The target is a bacterial growth inhibitor.

Target sequence: MLPTMNFDFGQVVLVPFPFTNQNAQKKRPSVVISSQDYNTARPDLILIAVTSQVRTPLLFGEMMIADWQAAGLLKLSVIKPVITTIQKDLVIRQLGELAPSDRQSLNNLLLLLLAESGDNG

Starting binder sequence: SEEELLEKLLKLLENYEKEQFEEISELVLEIAKERGLDIHVMDDDWPAYYSKKTDSIIWYDEEDGKYVLEEGGKKEKLTAEEFIEKFILAQ

All structures and effects on binding described here are a prediction model's estimates, presumably reasonable but not measured.

## Design 1: M42F

The binder's M42, on its first strand, rests against target L14, L74 and L95. What happens with phenylalanine there?

Computed binding goes up sharply, and this design becomes the reference, the base for further substitutions. F42 touches L14 and L95, while binder H40 and D43 gain hydrogen bonds to target K27 and other polar contacts shift or drop out. A rigid ring probably suits this leucine patch better than a flexible chain.

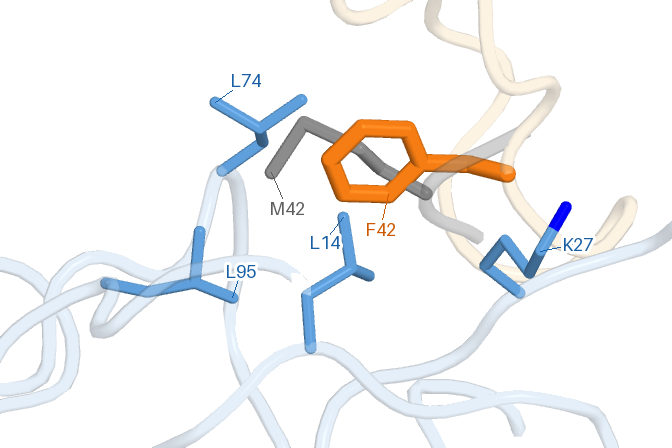
M42F beside target L14, K27, L74 and L95, with the old side chain gray, the new one orange and target residues blue. Only one of the repeated predictions is pictured each time, with dashes for its possible hydrogen bonds; a bond that most other predictions lack is treated as absent in the text.

## Design 2: E34A

Binder E34, in the second helix, has no steady contact with the target. Does alanine make a difference?

The ranking is essentially unchanged, and the reference stays. A34 makes no lasting contact either, which likely explains the tolerance.

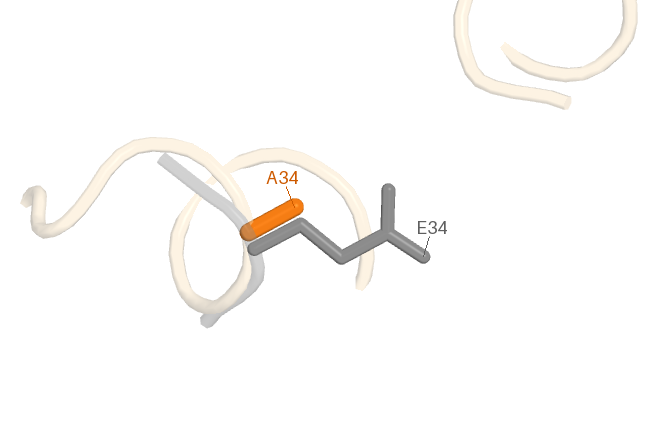
E34A, with no target residue near enough to draw.

## Design 3: V41E

Binder V41 lies against target K26 and forms a backbone hydrogen bond with K27. How does glutamate fare beside these lysines?

The design ranks lower and is set aside. The binder shifts, E41 only grazes the target, and the backbone bonds from binder positions 41 and 43 to K27 disappear. Valine favors strand geometry, which may matter more here than an opposite charge.

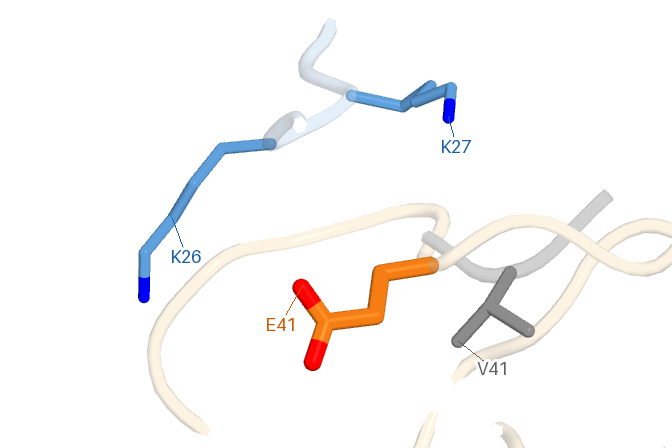
V41E with target K26 and K27.

## Design 4: I57Y and W59F

On the binder's third strand, I57 brushes target R93 and L95, and W59 leans on L74. What follows from tyrosine at 57 and phenylalanine at 59?

The predicted effect is strongly negative, so neither is kept. Both new rings reach target L74, but binder F42 loses L95 and binder H40 loses its hydrogen bond to K27. Y57 now touches L95 and may crowd F42, though the two substitutions cannot be judged separately.

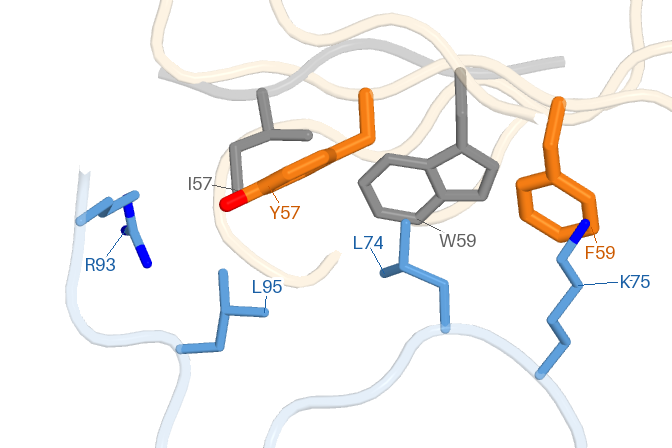
I57Y and W59F with target L74, K75, R93 and L95.

## Design 5: D43Q and Y50M

Binder D43, in the loop after the first strand, touches target F17 and R28 and pairs with the K27 backbone. Binder Y50, on the second strand, covers target L14, I92 and R93. Can glutamine and methionine take their places?

This design ranks far lower, and the reference stands. Q43 keeps the backbone bond, but M50 reaches only R93. Uncovering the hydrophobic L14 and I92 is a plausible cost, although Q43 may contribute.

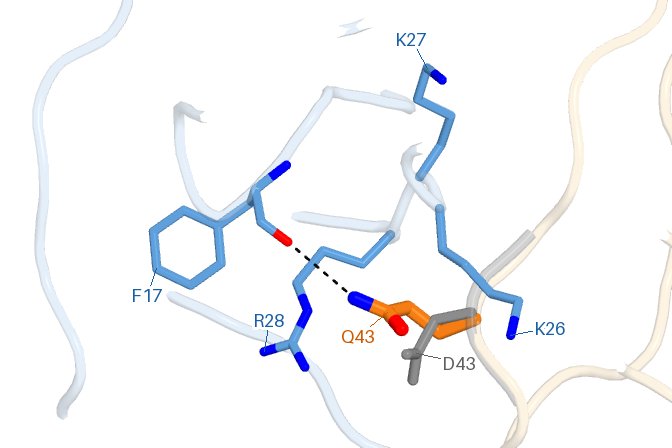
D43Q with target F17, K26, K27 and R28.

## Design 6: F42V

Binder F42 sits against target L14 and L95. What does the smaller valine do here?

Computed binding goes down, so F42 stays. V42 touches L14 but not L95, suggesting that it is too short to span the patch.

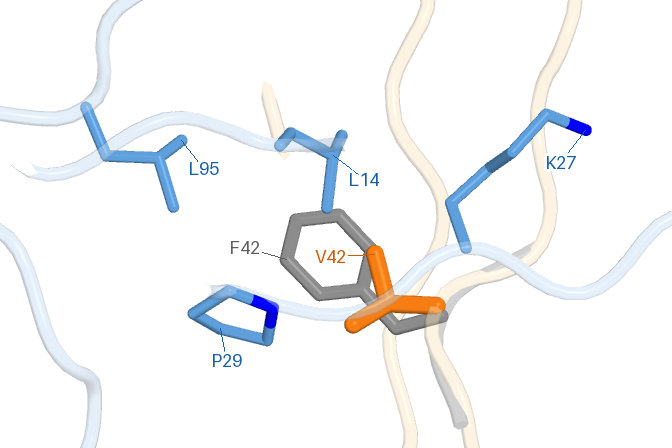
F42V with target L14, K27, P29 and L95.

## Design 7: F42Y and D45L

While binder F42 meets target L14 and L95, the binder's loop residue D45 hydrogen-bonds to target T51 and Q53 and, through its backbone, to S52 and K75. What if they become tyrosine and leucine?

The design ranks far below the reference and is dropped. The binder cannot be placed reliably, so there are no new contacts to interpret. Leucine cannot form side-chain hydrogen bonds, and tyrosine brings a hydroxyl to a greasy patch; either could be responsible.

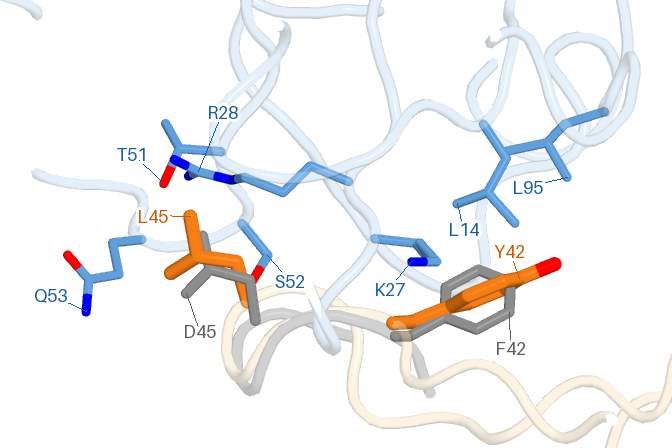
F42Y and D45L with target L14, K27, R28, T51, S52, Q53 and L95.

## Design 8: Y16F and P47Y

In the binder's loops, Y16 has no steady target partner and P47 just skims target K75. How does the design respond to phenylalanine at 16 and tyrosine at 47?

The predicted effect is positive, and both enter the reference. Neither gains a contact itself, but binder D44 trades its salt bridge with target K26 for one with R28 and takes over a hydrogen bond to T51 from binder D45. Y47 may reshape this loop, but the pair alone cannot assign credit.

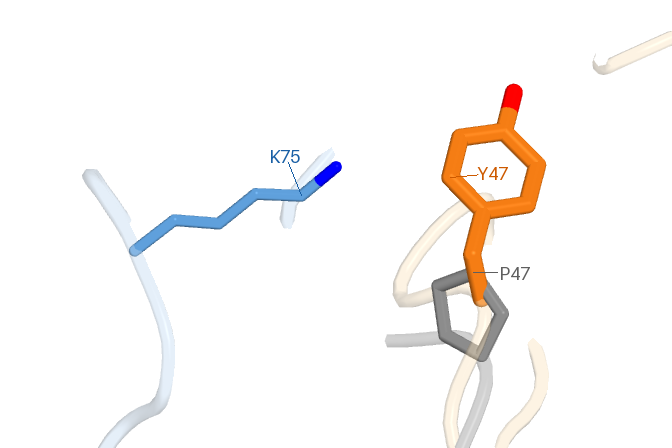
P47Y with target K75.

## Design 9: W46Y

Binder W46 nestles among target P29, V50, T51, S52, L73, L74 and K75, with its backbone bonded to S52. What comes of exchanging it for tyrosine?

Computed binding goes up, and Y46 is carried forward. It gives up V50 and L73 but hydrogen-bonds to target S77 and the S52 backbone, while binder F42 regains L95. This partly polar pocket seems to reward a ring bearing a hydroxyl over sheer bulk.

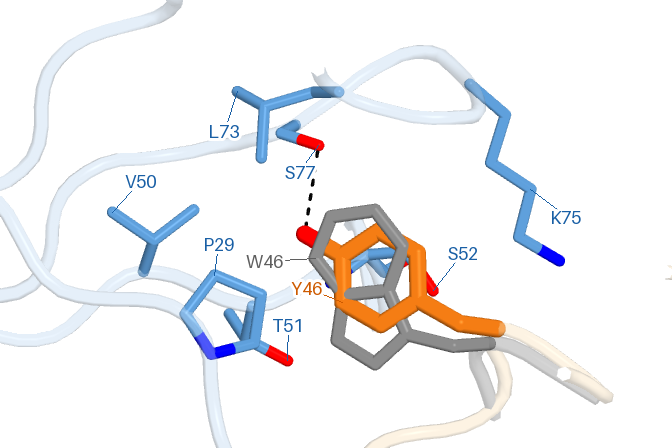
W46Y with target P29, V50, T51, S52, L73, K75 and S77.

## Design 10: Y47P

Binder Y47 makes only glancing contact with target K75. What happens when proline returns?

The design ranks lower, so Y47 remains, its benefit now seen in isolation. P47 is just as marginal a contact, but binder F42 loses target P29 and L74. Position 47 probably acts indirectly, through the shape of the loop.

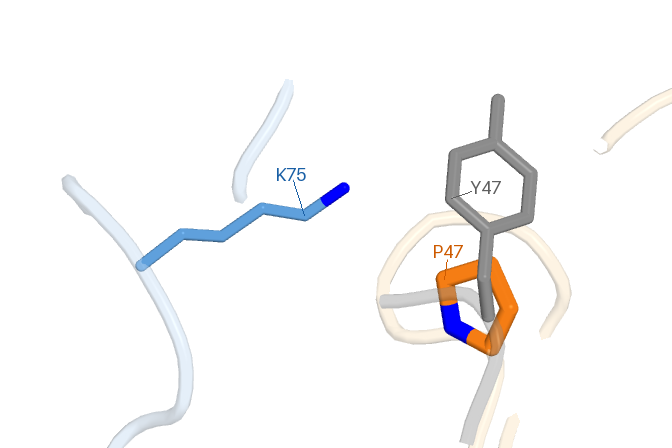
Y47P with target K75.

## Design 11: D55T and I57V

On the third strand, binder D55 forms a salt bridge with target R93, and binder I57 now touches L74. How do threonine and valine compare?

Computed binding drops steeply, and neither is adopted. V57 still meets L74, but T55 offers R93 only a backbone hydrogen bond, and binder D44 and Y46 lose bonds to target S52. The missing charge pair is a likely factor, though it is not tested alone.

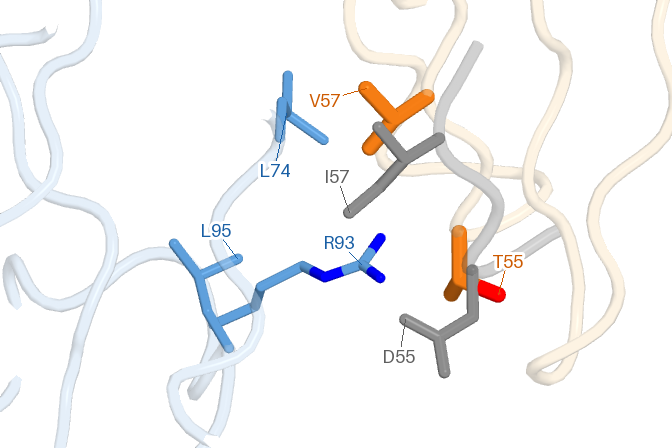
D55T and I57V with target L74, R93 and L95.

## Design 12: V41I and D43G

Binder V41 and D43 both touch target K26 and pair with the K27 backbone, and D43 also forms a salt bridge with R28. What is the effect of isoleucine at 41 and glycine at 43?

The design ranks about level with the reference, which is retained. The salt bridge goes, but both backbone bonds survive and binder D44 gains one with the backbone of target S52. Main-chain pairing may be what counts here, unless the two substitutions offset each other.

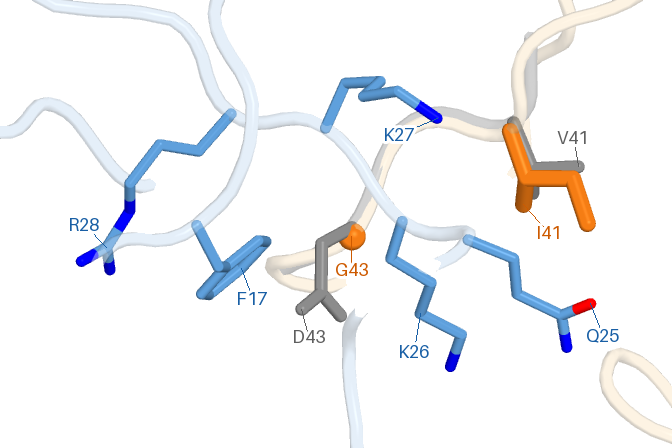
V41I and D43G with target F17, Q25, K26, K27 and R28.

## Design 13: F42S

Binder F42 now contacts target L14, P29, L74 and L95. How does a small polar serine do in its place?

The predicted effect is large and negative, so F42 is kept. S42 merely brushes target K26 and K27, and binder Y46 and I57 both lose L74. The ring appears to fill the hydrophobic patch and help seat its neighbors.

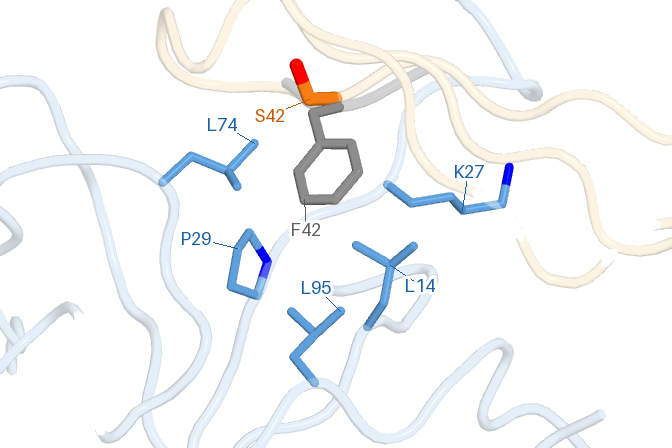
F42S with target L14, K27, P29, L74 and L95.

## Design 14: L29V and I57P

Binder L29, in the second helix, scarcely reaches target Q25, while binder I57 lies on L74. What do valine at 29 and proline at 57 bring?

The design ranks much lower and is discarded. The prediction settles on no dependable arrangement of the complex. Proline lacks a backbone NH and may disrupt the third strand, although valine is also a poor helix former.

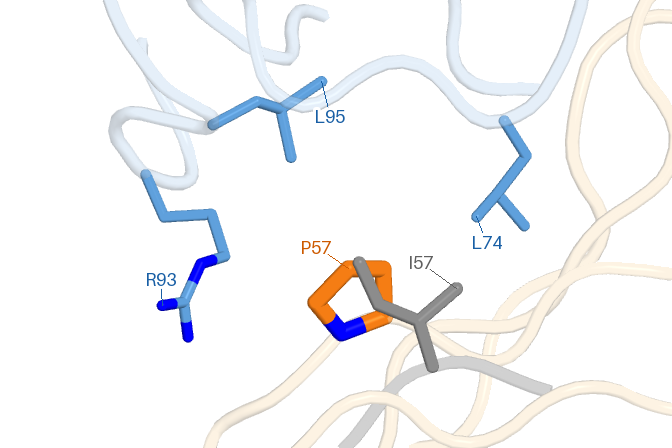
I57P with target L74, R93 and L95.

## Design 15: F42W

Binder F42 spans target L14, P29, L74 and L95. Does the larger tryptophan change anything?

Computed binding holds about steady, and the reference keeps F42. W42 touches the same residues, so the patch seems to accept a bigger ring without rewarding it.

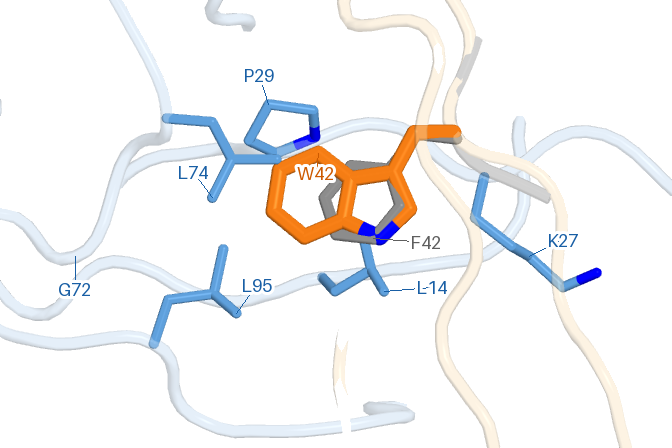
F42W with target L14, K27, P29, G72, L74 and L95.

## Design 16: D44E

Binder D44 forms a salt bridge with target R28, hydrogen-bonds to T51 and S52, and touches Q53. What if its side chain grows by one carbon?

The predicted effect is roughly neutral, and D44 stays. E44 loses S52 and Q53 but preserves the links to R28 and T51, which may be why either acid serves.

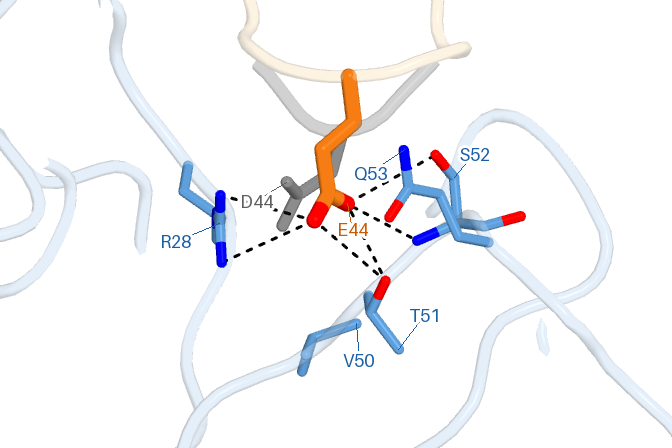
D44E with target R28, V50, T51, S52 and Q53.

## Design 17: V41D and Y46H

Binder V41 runs alongside target K26 and K27, while binder Y46 fills its pocket and hydrogen-bonds to target S52 and S77. Where do aspartate at 41 and histidine at 46 leave the design?

It ranks far lower, and neither substitution is kept. D41 holds the backbone pairing and adds a salt bridge to K26, but H46 makes neither of tyrosine's hydrogen bonds. That loss, aspartate's weak preference for strands, or both may outweigh the new charge pair.

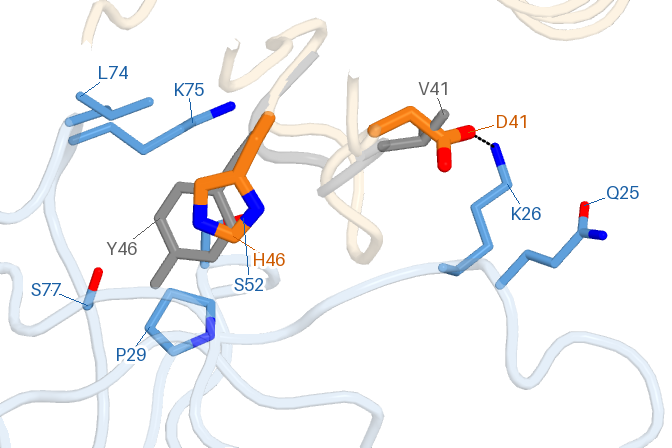
V41D and Y46H with target Q25, K26, P29, S52, L74, K75 and S77.

## What the predictions favor

The best design overall is design 9, which carries Y16F, M42F, W46Y and P47Y. It ranks far higher than the start, and its interface is predicted with confidence.

Final binder sequence: SEEELLEKLLKLLENFEKEQFEEISELVLEIAKERGLDIHVFDDDYYAYYSKKTDSIIWYDEEDGKYVLEEGGKKEKLTAEEFIEKFILAQ

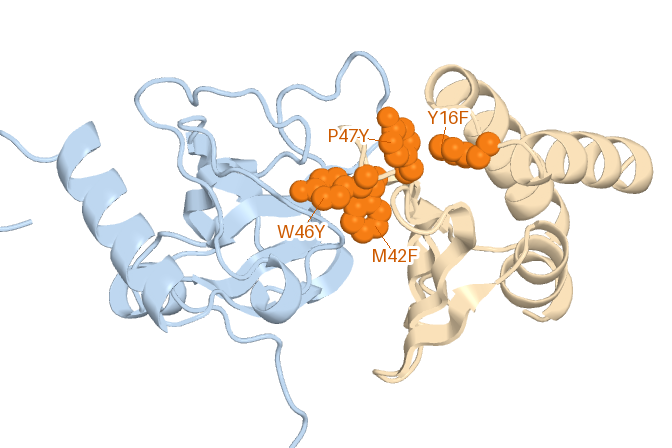
The final complex, with the target pale blue, the binder pale orange and side chains that differ from the start as orange spheres.

The predictions favor two aromatic anchors on the binder. Position 42 does best with phenylalanine or tryptophan against target L14, P29, L74 and L95, ahead of methionine, valine and serine. Position 46 prefers tyrosine, which combines ring contacts with hydrogen bonds to target S52 and S77. Next door, tyrosine at 47 outranks proline despite hardly touching the target. F16 has no separately shown benefit.

Around these anchors, the models favor backbone pairing of binder positions 41 and 43 with target K27, with valine or perhaps isoleucine at 41. Either acid at 44 can face target R28. Binder D45 beside target Q53, Y50 over L14 and I92, D55 opposite R93, and I57 and W59 against L74 all look worth preserving, though that evidence comes only from paired substitutions.

The predictions argue against small side chains at 42, acids at 41 despite the nearby target lysines, and probably proline in the third strand.